Target, a bacterial DUF559 domain-containing protein: MSALERQLSEQLRYAELPTPVTEWRFHPVRRWRFDLAWPDRMLAVEVQGGIYRGGGHTSVAGLKRDIEKSNAATMLGWRVLLVHGDMVRDGTALALIEDALRGDDTT

Starting nanobody, numbered sequentially along the chain: QVQLQESGGGLVQPGGSLRLSCAASGSVSSIIVTGWYRQAPGKQRELVAAINIFDKTSYADSVKGRFTISRDNAKNTVYLQMNSLKPEDTAVYYCTAMDYKYNEAYWGQGTQVTVSS

Predicted structure:
Amino acid sequence: MSALERQLSEQLRYAELPTPVTEWRFHPVRRWRFDLAWPDRMLAVEVQGGIYRGGGHTSVAGLKRDIEKSNAATMLGWRVLLVHGDMVRDGTALALIEDALRGDDTT
Amino acid sequence: QVQLQESGGGLVQPGGSLRLSCAASGSVSSIIVTGWYRQAPGKQRELVAAINIFDKTSYADSVKGRFTISRDNAKNTVYLQMNSLKPEDTAVYYCTAMDYKYNEAYWGQGTQVTVSS
């Protein structure tokens, strides 16, 4: 678990939001995993920690795999929130997650 | 934990219809997604359709408009209605389910669908 994932997890705990599971396998064939998930809510969070570095490690193969993963999650009915480090630090990620979870509770 | 049993496969002429059933037993209350995959000889398994606990449905482009997935919670059964069948739909169809508790994927044994004149 990255430092950003730890920070976000602590924010969720302090906000008394449901505890996510980490490294959730969502696909019956591929080894894809979500960073954080609430499987009983079909909600997941992917923390984009690598967007700040100056050199490119993004490969064409890696980008294609990320696209395939995202499409597969959508086809299986997952809601996936993509958040970056600034959103974790400033509370925007927490607010998005709270809104998504609170919307589930209205019924 | 979860056992899945497919039924309803068979031989059908092009343009015909079949209805597949996937009956779930065991710890069925933890299932969050049920889906149909198919595998033709020499090909990889591909997603055909899926339905989740919120009744959100998804379909492969190749079957949109022809196939319909549905769920009967009272019977713990998911159905795949296959209309306007084509020879390209010939495959073994597998039911699969994912749960929220054990993070396991469950598979049925498969049912053969053959579309031929």

All structures, and all gains, losses and ties described here, are computed rather than measured.

## Candidate 1: F54→R/S58→N

In the binder's CDR2, F54 rests against target R41 and M42, while S58 contacts target M75 and hydrogen-bonds to its backbone. The candidate is predicted to bind more tightly and becomes the baseline.

R54 keeps the M42 contact and forms a salt bridge with target D104, though it lies near the positively charged target R79. N58 still touches M75 and hydrogen-bonds to the backbone of target T74, which its longer side chain may reach more easily. Binder N52 gains contact with M42, and binder I53 with target D40 and M42. Neither replacement can be credited alone.

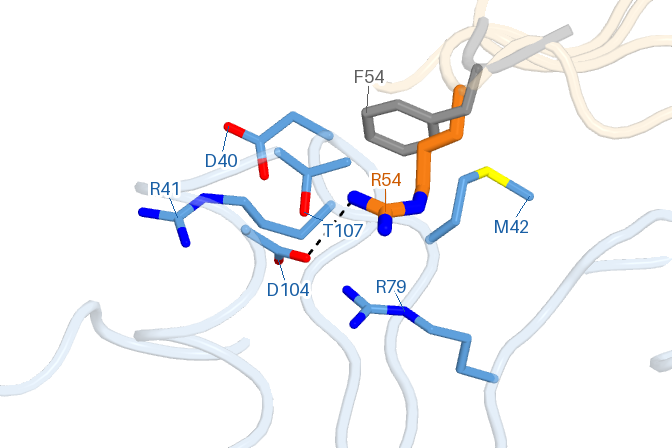
F54→R near target R41, M42, R79 and D104, with the old side chain gray, the new one orange and target residues blue. The close-ups each come from a single predicted structure, whose polar contacts are dashed; the description keeps to bonds found in a majority of the models.

## Candidate 2: V28→T

Binder V28, in CDR1, has no lasting contact with the target. The replacement is predicted to be neutral and is not kept. Threonine, similar in shape but more polar, also stays clear of the target, which probably explains the tie.

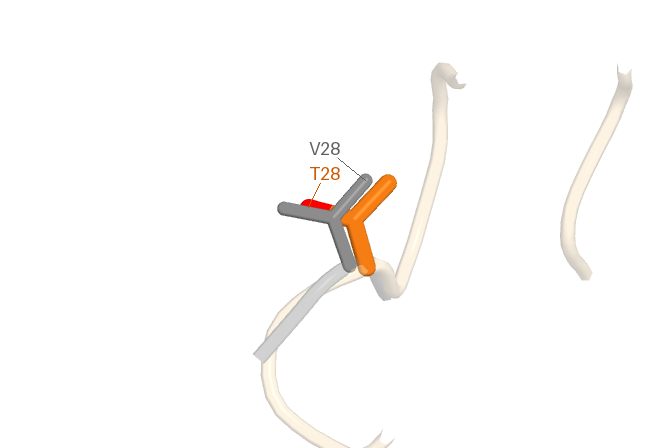
V28→T, with no target residue close enough to draw.

## Candidate 3: I53→R

Binder I53, in CDR2, lies against target D40 and M42. Arginine is predicted to be very harmful, and no reliable complex emerges. Although it could in principle pair with D40, its long, charged side chain may be a poor substitute for compact packing beside M42.

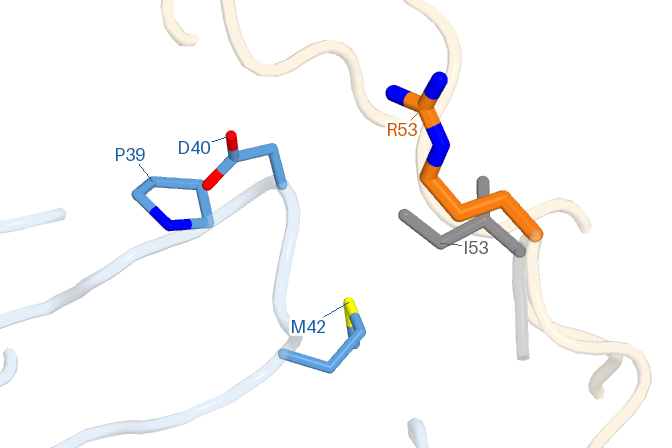
I53→R near target P39, D40 and M42.

## Candidate 4: N52→G/I53→M

Binder N52 touches target M42 and hydrogen-bonds to the backbone of target G77, while I53 meets D40 and M42. Predicted binding is far weaker, and the binder's placement becomes uncertain. Glycine removes the hydrogen-bonding amide and methionine exchanges a branched side chain for a flexible one, so either could be responsible.

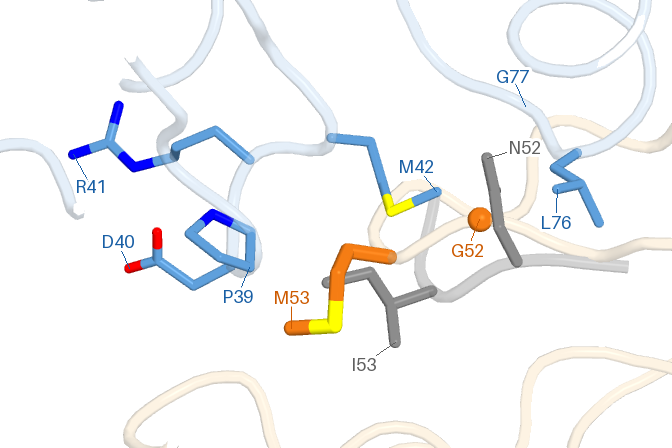
N52→G/I53→M near target D40, M42 and G77.

## Candidate 5: I32→L

Binder I32, in CDR1, sits against a hydrophobic patch formed by target P39, M42 and W78. The candidate is predicted to bind much worse, with no dependable binding mode. Leucine has the same size but branches farther from the backbone, suggesting that shape matters here as well as hydrophobicity.

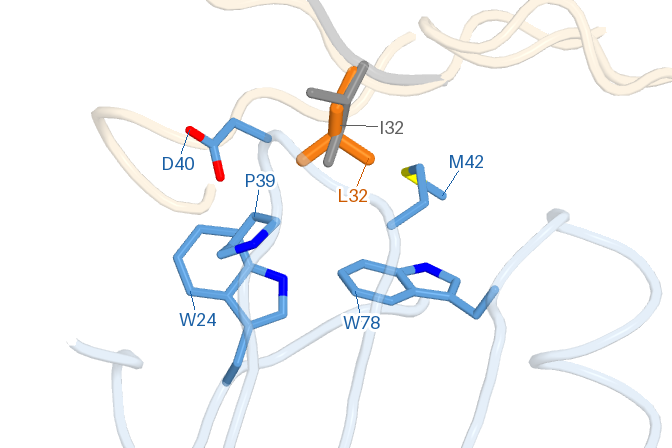
I32→L near target P39, M42 and W78.

## Candidate 6: I32→F/N52→T/N103→K

Binder I32 contacts target P39, M42 and W78, and N52 contacts M42 and the G77 backbone. In CDR3, N103 lies along target W24 and R25 and hydrogen-bonds to the R25 backbone. The combination is predicted to be strongly deleterious, leaving the complex poorly defined. Phenylalanine may crowd the patch, threonine may not reach G77, and lysine may be repelled by R25, but these effects cannot be separated.

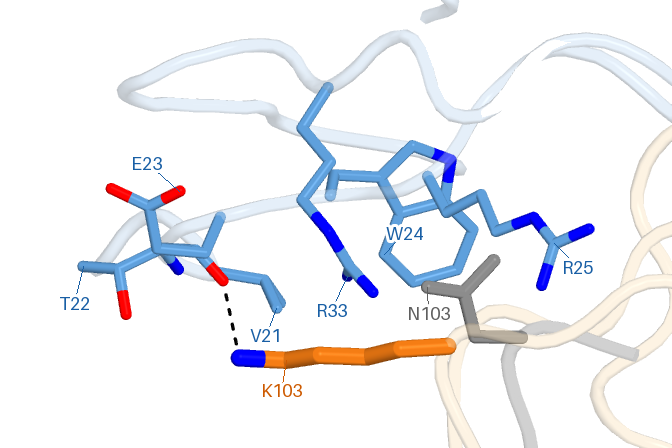
N103→K near target E23, W24 and R25.

## Candidate 7: N103→M

This replacement alters only binder N103, the partner of target W24 and R25. The candidate is predicted to bind far more weakly and finds no convincing position on the target. Methionine's side chain cannot reproduce an amide's hydrogen bonding, so the link to the R25 backbone is a likely loss.

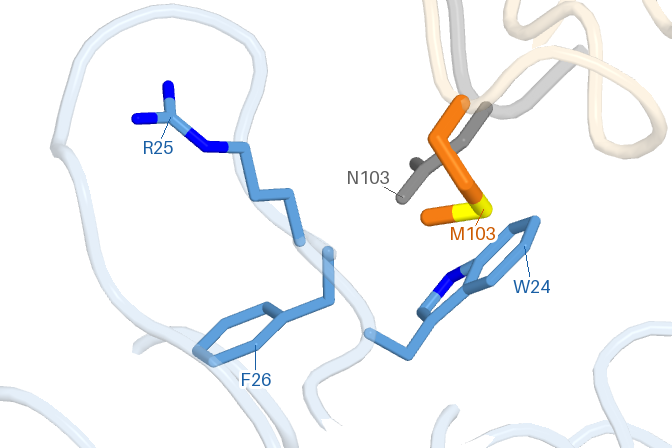
N103→M laid onto the baseline's pose, near target W24, R25 and F26.

## Candidate 8: Y59→W

Binder Y59, in CDR2, only grazes target M75. Tryptophan is predicted to be harmful and is not adopted. The larger ring makes the same marginal contact, so the contacts do not explain the decline.

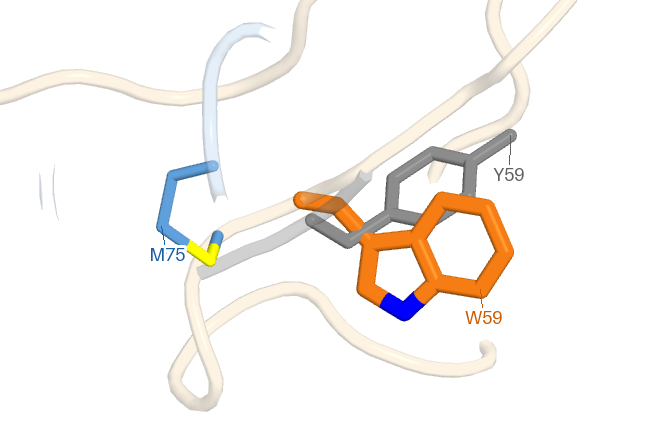
Y59→W near target M75.

## Candidate 9: N52→F

Binder N52 reaches both target M42 and the G77 backbone, in the loop just after a helix. With phenylalanine, predicted binding is much worse and no trustworthy arrangement is found. The ring offers no hydrogen bond and may be too bulky. Together with the glycine and threonine candidates, this suggests a need for asparagine's reach and polarity.

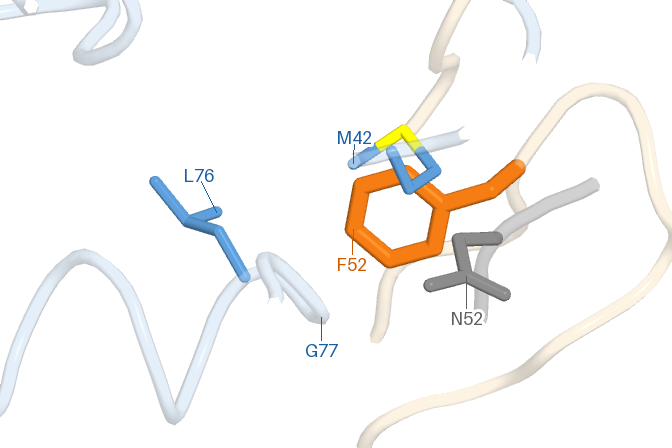
N52→F near target M42, L76 and G77.

## Candidate 10: I32→V/V33→I

In the binder's CDR1, I32 meets target P39, M42 and W78, and V33 also touches M42. The exchange is predicted to be very harmful, and the docking becomes unreliable. It merely moves one carbon between neighbors, which suggests a close fit around M42, although either replacement could dominate.

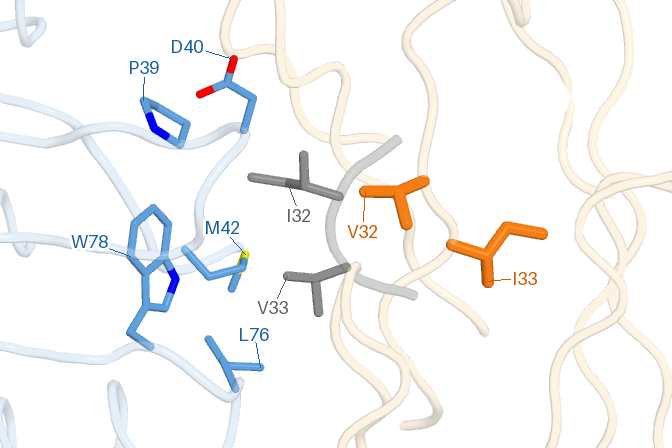
I32→V/V33→I laid onto the baseline's pose, near target P39, M42, L76 and W78.

## Candidate 11: V33→A

Binder V33 presses against M42, on a target strand. The alanine candidate is predicted to bind much more weakly, without a well-defined complex. Removing valine's methyl groups probably leaves a gap in the hydrophobic packing or unsettles CDR1.

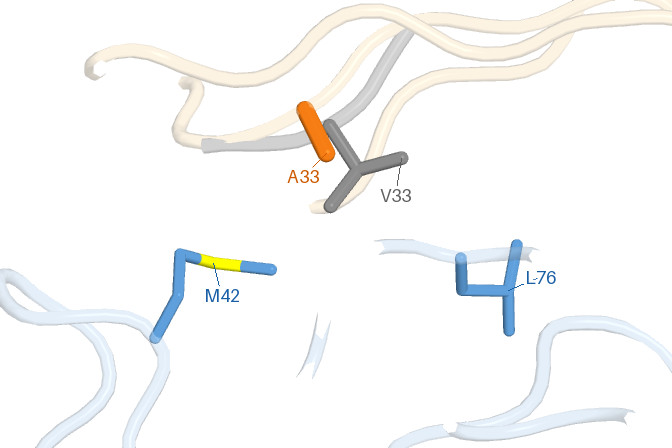
V33→A near target M42 and L76.

## Candidate 12: V28→T/Y100→S/K101→E

Binder Y100, in CDR3, rests on target P39 and D40, whereas V28 and K101 have no persistent target contacts. The set is predicted to be beneficial, and all three replacements enter the baseline.

S100 only brushes target W24, P39 and D40, while T28 and E101 remain out of contact, so new contacts do not account for the gain. Since V28→T alone was neutral, the CDR3 replacements are the likelier source, perhaps through reduced bulk or altered charge.

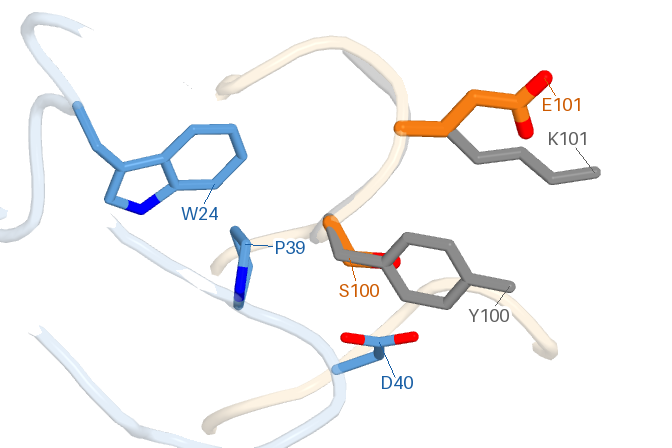
Y100→S/K101→E near target W24, P39 and D40.

## Candidate 13: I53→L/R54→I/N103→G

Binder I53 contacts target D40 and M42, R54 touches M42 and pairs with target D104, and N103 engages target W24 and R25. The candidate is predicted to bind far worse, and its orientation is unresolved. Losing the N103 amide could suffice, given the methionine result, but the reshaped CDR2 may also contribute.

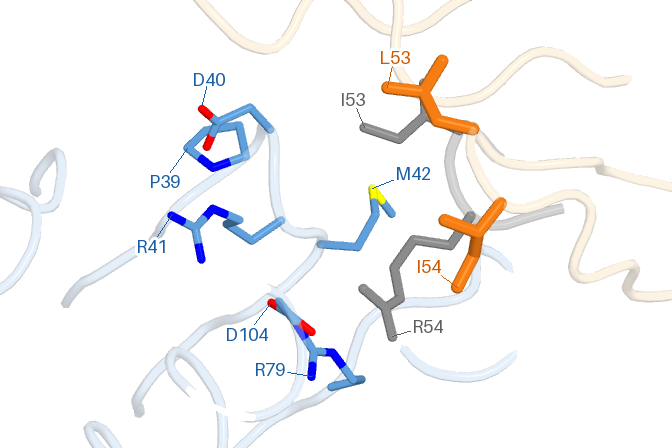
I53→L/R54→I laid onto the baseline's pose, near target D40, M42, R79 and D104.

## Candidate 14: A105→V

Binder A105, in CDR3, lies against P28 in a target loop. Valine is predicted to be strongly deleterious. It still touches P28, and binder M98 gains contact with target L76, but binder N103 loses its hydrogen bond to the R25 backbone. The added bulk probably shifts CDR3 enough to break that bond.

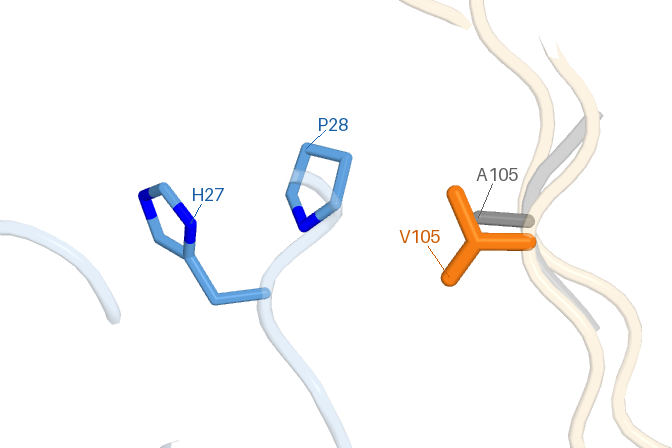
A105→V near target H27 and P28.

## Candidate 15: I32→V/M98→I

Binder I32 covers target P39, M42 and W78, while M98, in CDR3, extends along target F26, H27 and P28. Far weaker binding is predicted, with no credible placement of the binder. Both replacements shorten a side chain's reach and may loosen packing. I32→V also appeared in candidate 10, so M98→I need not be the cause.

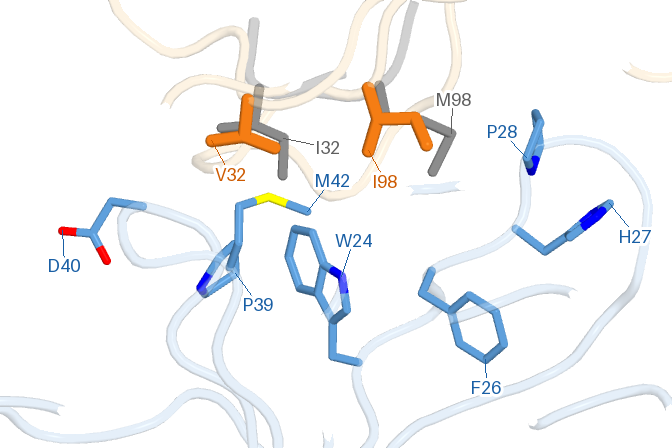
I32→V/M98→I near target F26, H27, P28, P39 and M42.

## Candidate 16: R54→F

Binder R54 touches target M42 and forms a salt bridge with target D104, close to target R79. Restoring the original phenylalanine is predicted to be helpful, and this candidate becomes the baseline.

F54 lies against target R41 and M42. Binder A50 gains contact with target L76, while I53 loses M42. Ring packing and relief from repulsion by R79 apparently outweigh the salt bridge. This suggests that S58→N drove the gain in candidate 1, although the surrounding sequence has since changed.

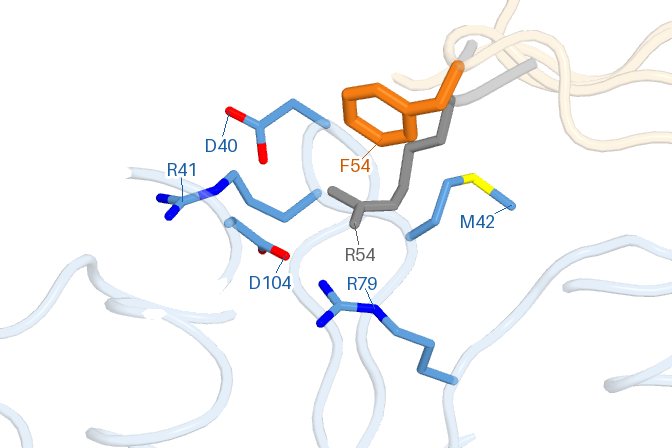
R54→F near target R41, M42, R79 and D104.

## Candidate 17: I53→H/F54→K

Binder I53 now touches target D40, and F54 covers target R41 and M42. The pair is predicted to bind much worse.

H53 contacts D40 and M42 and hydrogen-bonds to the D40 backbone. K54 retains only R41, and binder A50 loses target L76. The new hydrogen bond does not compensate, perhaps because lysine gives up M42 and places a positive charge beside R41, but neither replacement is isolated.

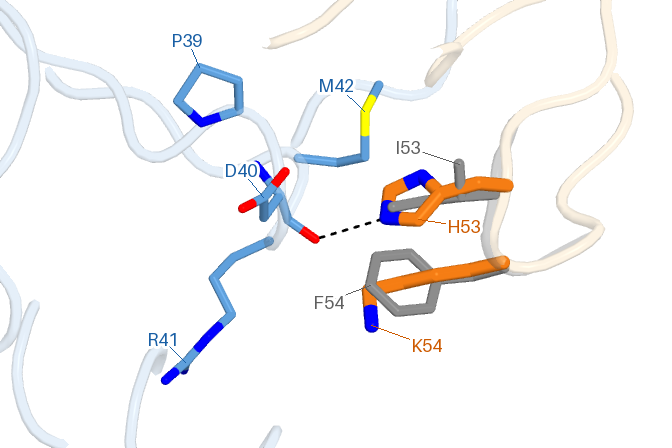
I53→H/F54→K near target D40, R41 and M42.

## Candidate 18: S100→N

Binder S100 makes only glancing contact with target W24 and P39. Asparagine is predicted to be harmless but no better, so serine stays. N100 skims W24, P39 and D40, and binder I53 regains M42. Position 100 seems peripheral enough to accept either small polar residue.

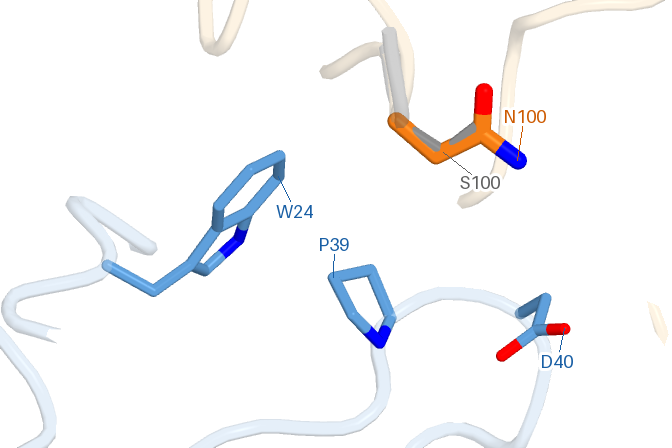
S100→N near target W24, P39 and D40.

## The resulting design

Candidate 16 is the best overall. It carries V28→T/S58→N/Y100→S/K101→E, has a confidently modelled interface, and is predicted to bind far more tightly than the starting nanobody.

Final sequence: QVQLQESGGGLVQPGGSLRLSCAASGSTSSIIVTGWYRQAPGKQRELVAAINIFDKTNYADSVKGRFTISRDNAKNTVYLQMNSLKPEDTAVYYCTAMDSEYNEAYWGQGTQVTVSS

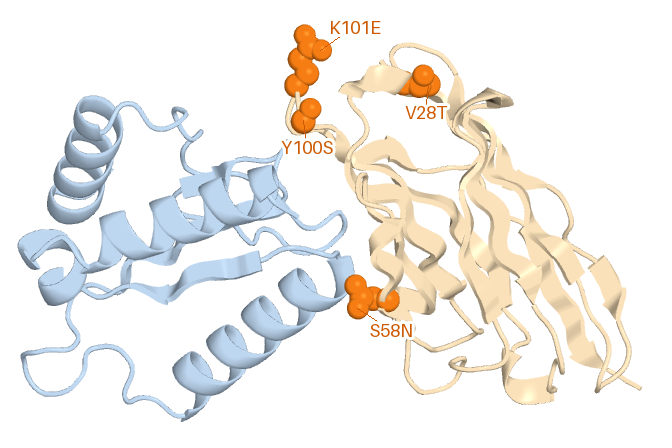
The whole final complex, with the target pale blue, the binder pale orange and side chains that differ from the start as orange spheres.

## What the predictions favor

Around target M42, the predictions favor closely fitted hydrophobic side chains: binder I32, which also meets P39 and W78, V33, which also meets L76, and an aromatic F54 against R41. Binder I53 is best retained beside target D40.

Binder asparagines suit the target's exposed backbone, with N52 bonding to G77, N58 to T74 and M75, and N103 to R25. Binder L47 and A50 add packing at the helix end that carries M75 and L76. Target P28 is enclosed by binder Y37, M98, W107 and a small A105, although Y37, W107, L47 and A50 were never varied.

The predictions argue against reshaping binder positions 32 and 33, replacing N52 or N103, enlarging A105 or Y59, and placing positive charge at 53 or 54. Tolerance appears at the margins, where binder position 28 accepts valine or threonine and position 100 accepts serine or asparagine.